Designing a minibinder for archaeal ribonuclease P protein component 1

Target sequence: MKKRDILKYEFIGIKVEVVDAKNKANIGIEGKVVDETKNTFVIETEKGKKRVIKQNAVFEFRFGKQRVRIDGKLLVGRPEERLKREIKNG

Starting binder sequence: GLSVEEQERRVRDAVQAIFHKEHMRYLKGIKATDKRLNKSVRKFKRLIKKYKSKKVRKLIRKYMKRFIKWYKALLAQ

A model of the two together, with the target as the first chain:
């Protein structure tokens, strides 16, 4: 699975872990994405829902057996907006 | 019965399955169609009928609206 294809993904219900973050207290947050805004993910954990600012964190998503790490700066925007974003490669 | 929290968890799993199916089709290059959109909307509507809690039904409608918005963007490509 290519990282560019994942940038267009709707992450609701996808397993995620915060593997690095500007706010160190957010490192290790893991669960399922339950909501998404332009700039945040809401992750449901065993301890409750946590809101994480996308641009301040690196996320590891689980797609079945595959794990993909993505810098949250690349995930800024709503899924339908990311889908419209064209990335031109030379 | 099930607690609202457990109902919401079951809803998220069911919703994730609907999104995942169409996400995988998209990643494989299979074109979006109105037929697939309508099929998925029916799945959301059946899911709504399974639950009596207003909170849980509202959550399903929220996910359905997001699915529709996302899928219509695929259709426009």
């Amino acid at each position: 699975m290519k990282k560019r294809d994942i940038l267009k993904y709707e992450f609701i219900g996808i397993k995620v872990e915060v593997v690095d973050a500007k706010n160190k207290a957010n490192i290790g947050i893991e669960g399922k994405v339950v909501d998404e805004t332009k700039n945040t993910f809401v992750i449901e954990t065993e301890k409750g829902k946590k809101r994480v600012i996308k641009q301040n964190a690196v996320f590891e998503f689980r797609f079945g057996k595959q794990r993909v790490r993505i810098d949250g700066k690349l995930l800024v925007g709503r899924p339908e907006e990311r889908l419209k974003r064209e990335i031109k490669n030379g | 019965g099930l607690s609202v929290e457990e109902q919401e968890r079951r809803v998220r799993d069911a919703v994730q399955a609907i999104f995942h199916k169409e996400h995988m089709r998209y990643l494989k290059g299979i074109k979006a169609t109105d037929k697939r959109l309508n099929k998925s909307v029916r799945k959301f509507k059946r899911l709504i009928k399974k639950y009596k809690s207003k909170k849980v039904r509202k959550l399903i409608r929220k996910y359905m609206k997001r699915f529709i918005k996302w899928y219509k963007a695929l259709l426009a490509q």

All structures and binding outcomes here are computed predictions, and none has been tested by experiment.

1. K69->H with L74->S: a probable wash against the starting design, which is the initial reference. Both positions lie in binder helix 3. H69 still touches target E80 but lacks the lysine's salt bridge, and the small S74 hardly reaches target L83, which the leucine lay against. Binder W70 shifts from target E10 to L83, perhaps compensating. Neither substitution is kept.

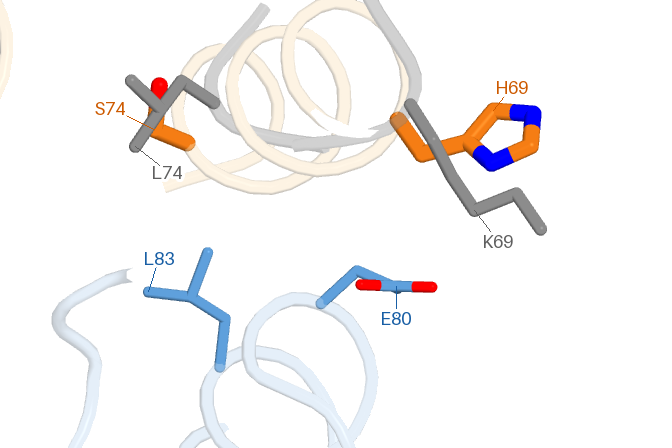
K69->H and L74->S beside target E80 and L83, with old side chains in gray, new ones in orange and target residues in blue. Throughout, dashed lines are the polar contacts of just the one model drawn; the text follows the consensus of the predictions, so the two can differ.

2. Should the binder carry V15->T, its affinity is predicted to hold steady. Valine and threonine are similar in shape, and from this spot in helix 1 each only grazes target I12. The added hydroxyl seems to have little to disturb, and V15 stays.

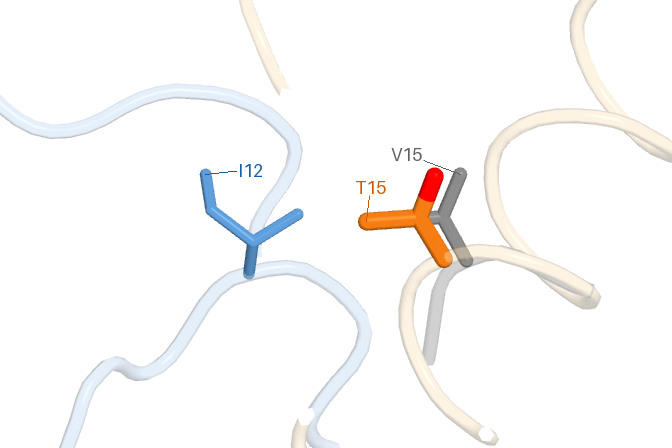
V15->T beside target I12.

3. The candidate is W70->H, and the predicted verdict is neutral. In helix 3, the tryptophan rests against target E10 and P79, while the histidine meets P79 and E80. Binder H23 loses its hydrogen bond to the target E10 backbone, but binder Q16 picks up target I14. A smaller ring may be enough to cover the proline. The reference is unchanged.

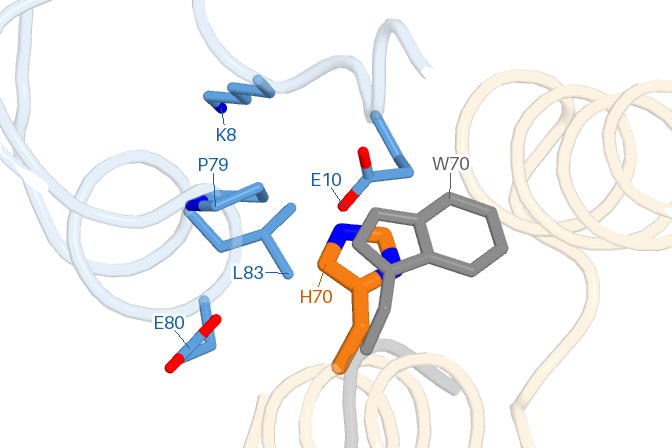
W70->H with target E10, P79 and E80.

4. R12->K with Y26->F: a probable impairment. In helix 1 of the reference, R12 lies against target V34 and forms a salt bridge with E44, while Y26 covers target K8 and L83. The candidate yields no reliable bound structure, so contacts cannot show whether the shorter cation, the missing hydroxyl or both are responsible. Both substitutions are dropped.

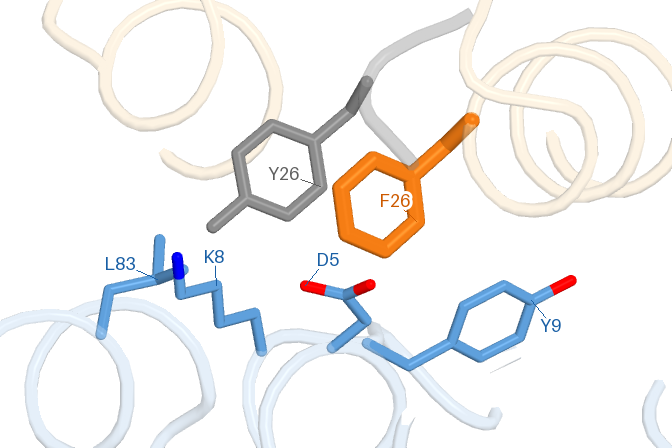
Y26->F with target K8 and L83.

5. With R66->Q, affinity is expected to stay about level. The arginine, in helix 3, forms a salt bridge with target D35 but also sits near the positive target R78. Glutamine only brushes these residues, so an attraction and a repulsion disappear together and may cancel. R66 is retained.

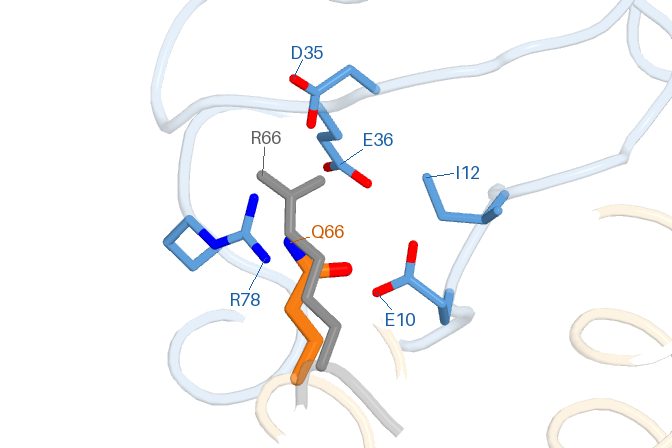
R66->Q with target D35 and R78.

6. Next is R66->L, and the predicted verdict is a loss. No trustworthy complex emerges. Losing the bridge to target D35 is an unlikely explanation by itself, since glutamine loses it too. More plausibly, a branched hydrocarbon is poorly suited to the charged surroundings of target D35, E36 and R78. The candidate is discarded.

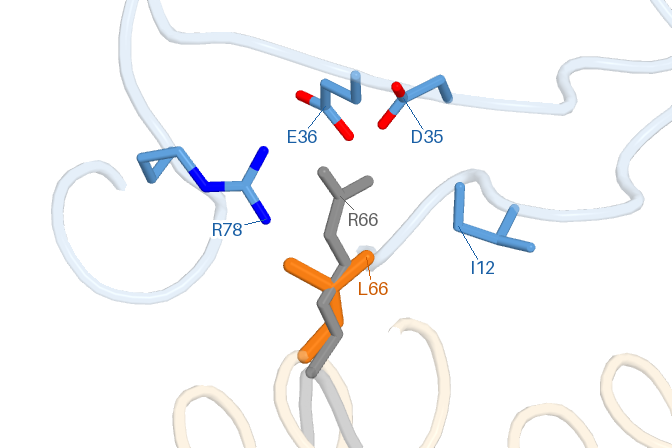
R66->L with target D35, E36 and R78.

7. H20->K: probably no real change in binding. Both side chains reach from helix 1 only as far as the edge of target Y9. Elsewhere, binder W70 gains a hydrogen bond to the target K8 backbone and binder Q16 meets target I14, while binder L27 leaves target Y9. These shifts appear to balance, and H20 stays.

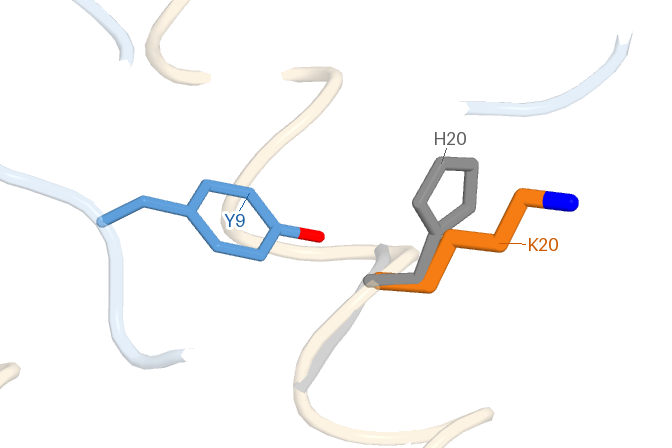
H20->K beside target Y9.

8. Should the binder carry H23->F, its affinity is predicted to rise sharply. The histidine, in helix 1, touches target Y9 and E10 and hydrogen-bonds to Y9 and the E10 backbone. Phenylalanine gives up those bonds and settles against target M1, D5, K8 and Y9. Binder Q16 now hydrogen-bonds to target Y9 and touches I14, although binder L27 and W70 lose their respective contacts with target Y9 and E10. The likely benefit is a broad nonpolar ring buried among a methionine, a tyrosine and the hydrocarbon stem of a lysine. This candidate becomes the reference.

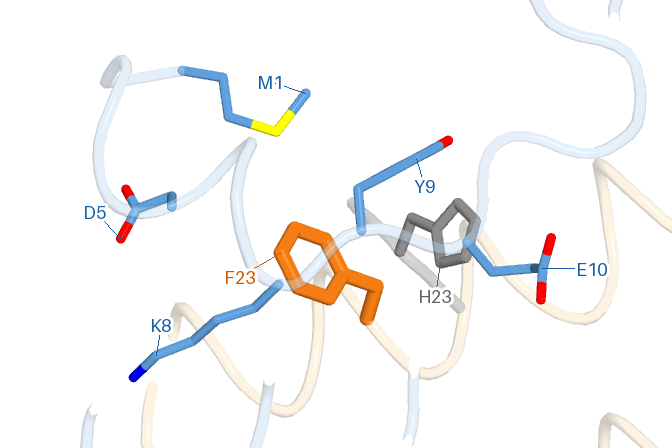
H23->F with target M1, D5, K8, Y9 and E10.

9. The substitution is L27->E, and the predicted verdict is a loss. One turn along helix 1 from F23, the leucine lies against target M1 and D5. Glutamate loses the methionine and puts a negative charge next to the aspartate, so nonpolar contact is apparently exchanged for repulsion. L27 remains.

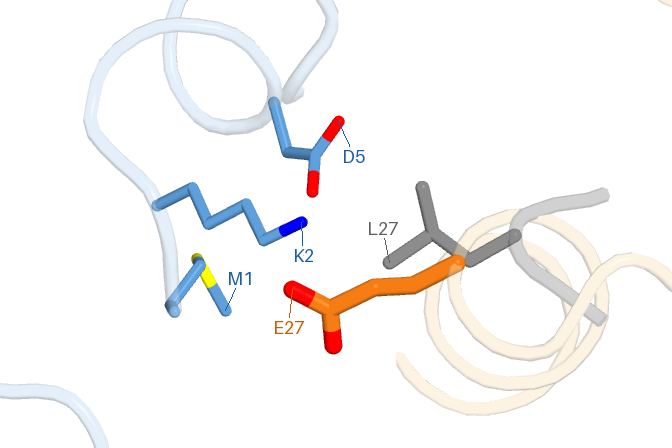
L27->E with target M1 and D5.

10. F23->E with Y63->W: a probable severe impairment. In the reference, binder F23 covers the target patch around M1 and Y9, while Y63 in helix 3 touches target I12 and hydrogen-bonds to the V34 backbone. The candidate cannot be placed on the target with confidence. A carboxylate near target D5 could be costly, as could a bulkier ring at I12, but the effects cannot be separated. Neither is adopted.

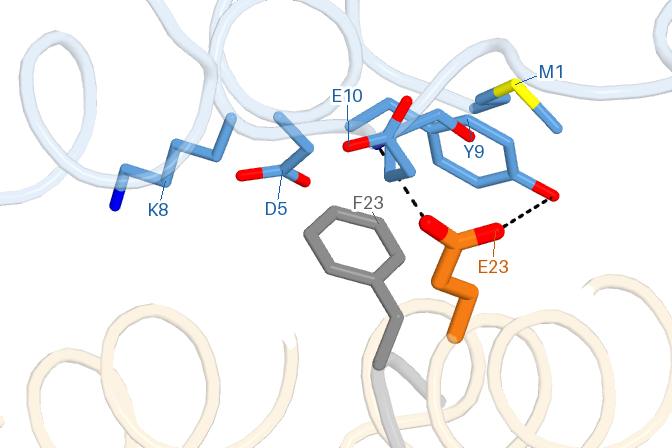
F23->E with target M1, D5, K8 and Y9.

11. With R12->Y and K69->R, affinity is expected to rise. In helix 1, R12 touches target I12 and V34 and pairs with E44, but lies near the like charge of K49. Tyrosine sheds both charge interactions and rests on target K32 and V34, a strand surface that may suit a flat ring. In helix 3, K69 merely touches target E80 in this reference, whereas arginine also makes a salt bridge. Either substitution could account for the gain, and both enter the new reference.

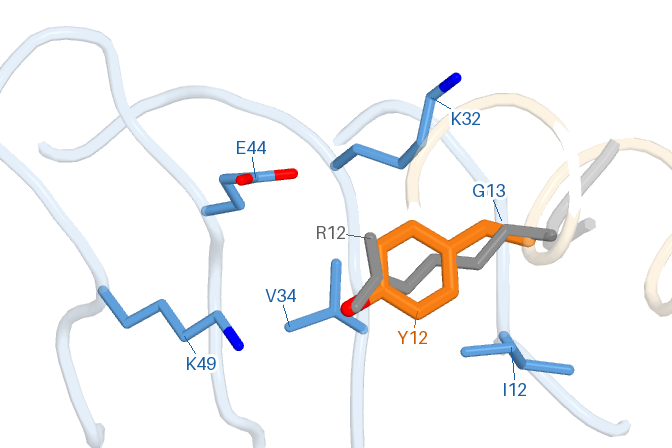
R12->Y with target K32, V34, E44 and K49.

12. The candidate combines R66->Q and L74->H in helix 3, and the predicted verdict is neutral. Glutamine forfeits the arginine's salt bridge to target D35 and its hydrogen bond to the E36 backbone. Histidine scarcely reaches target L83, the leucine's partner. New contacts from binder Y12 to target E44 and binder A73 to target E80 may offset this, though binder R69 also nears target R78. The reference stands.

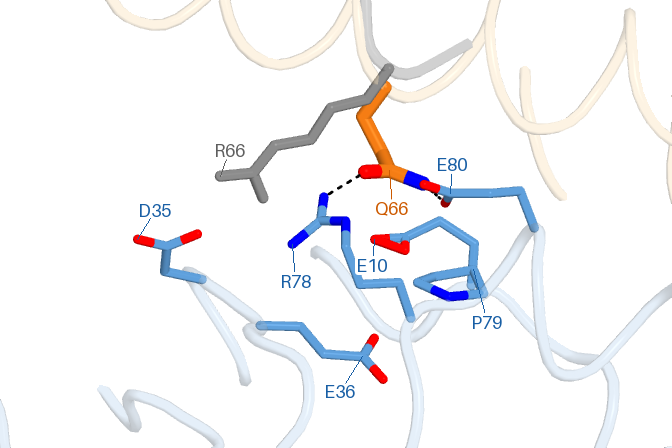
R66->Q with target D35, E36 and R78.

13. H20->F: a probable large impairment. In this reference, the helix 1 histidine touches target Y9 and hydrogen-bonds to it. Phenylalanine lies against target Y9 and target F63, with a backbone hydrogen bond to Y9, while binder Q16 loses its bond to target Y9 and its contact with I12. Since lysine was tolerated earlier, the nonpolar ring may be upsetting a polar arrangement. Other contacts are gained, however, and the size of the drop is not well explained. H20 is kept.

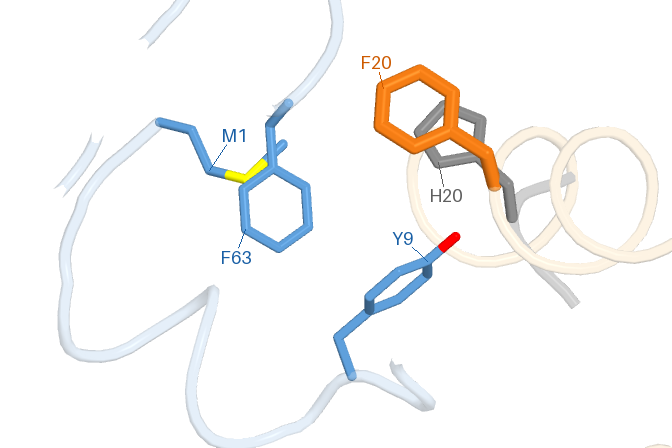
H20->F with target M1, Y9 and F63.

14. Should the binder carry F23->M, its affinity is predicted to fall steeply. Methionine keeps the ring's contacts with target K8 and Y9 but loses target M1, as does its helix 1 neighbor L27. Nonpolar character alone seems insufficient here, and the breadth and rigidity of phenylalanine probably matter. F23 stays.

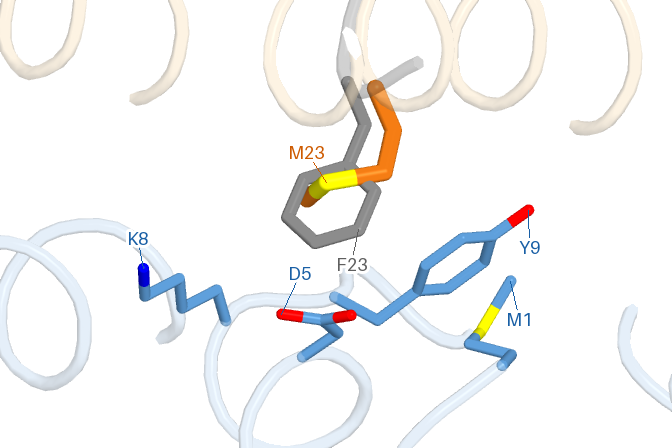
F23->M with target M1, K8 and Y9.

15. Next is W70->M, and the predicted verdict is a loss. From helix 3, tryptophan spans target P79 and L83, whereas methionine touches only L83. Histidine, which was neutral in the starting design, retained P79, suggesting that a ring against this proline is the useful feature. W70 is retained.

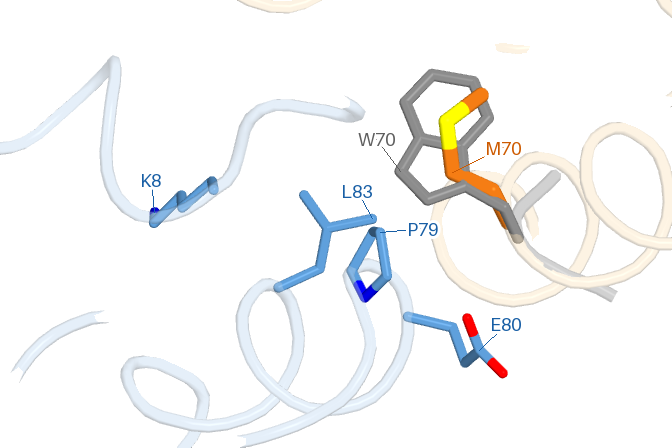
W70->M with target P79 and L83.

16. V15->I with F19->R: a probable major impairment. Both lie in helix 1. Isoleucine, like valine, only skims target I12. Arginine preserves the phenylalanine's contact with target E10 and adds a salt bridge, while binder Q16 loses target I12. These contacts do little to explain the drop. Losing the aromatic ring or crowding position 15 might contribute, but neither is tested alone. Both substitutions are dropped.

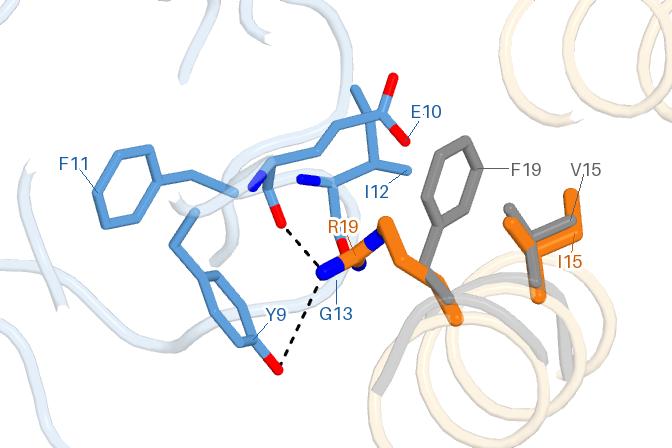
V15->I and F19->R with target E10 and I12.

17. With Y63->F, affinity is expected to rise. The helix 3 ring stays against target I12, but its hydrogen bond to the target V34 backbone goes with the hydroxyl. No new contact explains the gain. Possibly the bond did not repay the cost of removing the hydroxyl from water. This candidate becomes the reference.

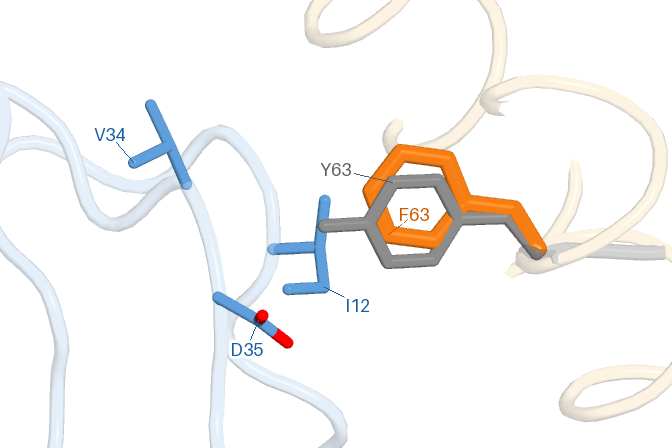
Y63->F with target I12 and V34.

The best design is candidate 17, which carries R12->Y, H23->F, Y63->F and K69->R. Its interface is modelled with confidence, and it is predicted to bind far better than the starting design.

Final binder sequence: GLSVEEQERRVYDAVQAIFHKEFMRYLKGIKATDKRLNKSVRKFKRLIKKYKSKKVRKLIRKFMKRFIRWYKALLAQ

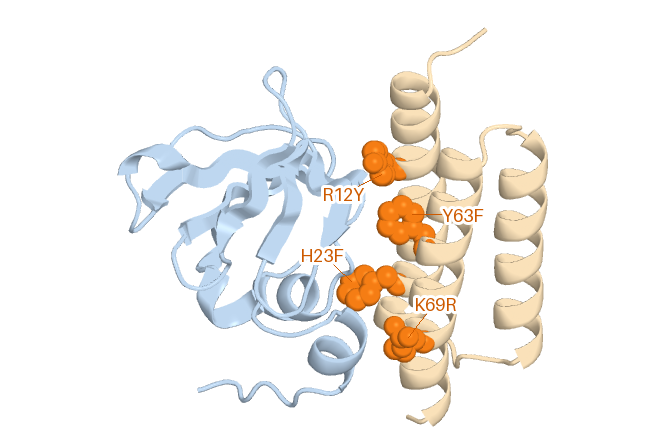
The final complex, with the target in pale blue, the binder in pale orange and side chains that differ from the start as orange spheres.

Against this target, the predictions favor aromatic and nonpolar side chains bordered by polar ones. The strongest preference is for phenylalanine at binder position 23, against target M1, K8 and Y9, with L27 alongside covering target M1 and D5. In helix 3, they favor phenylalanine at 63 against target I12, and a ring at 70 against target P79. Binder Y12 on target K32 and V34 and binder R69 paired with target E80 are supported only as a combination. Binder F19 and Y26 are prudent to keep, although each was changed only alongside another residue.

Polar side chains suit binder position 20, which joins Q16 in hydrogen bonding to target Y9, and position 66, where arginine or glutamine serves near target D35 and R78. Binder D13 and K62 form salt bridges with target K32 and D35 respectively, but their importance is untested. Position 74 appears permissive.

The predictions disfavor an acid at binder position 27 beside target D5, methionine in place of the rings at 23 or 70, phenylalanine at 20 and leucine at 66. They also suggest that a hydrogen bond is not always worth preserving, since the substitutions adopted at 23 and 63 both give up such bonds and improve predicted binding.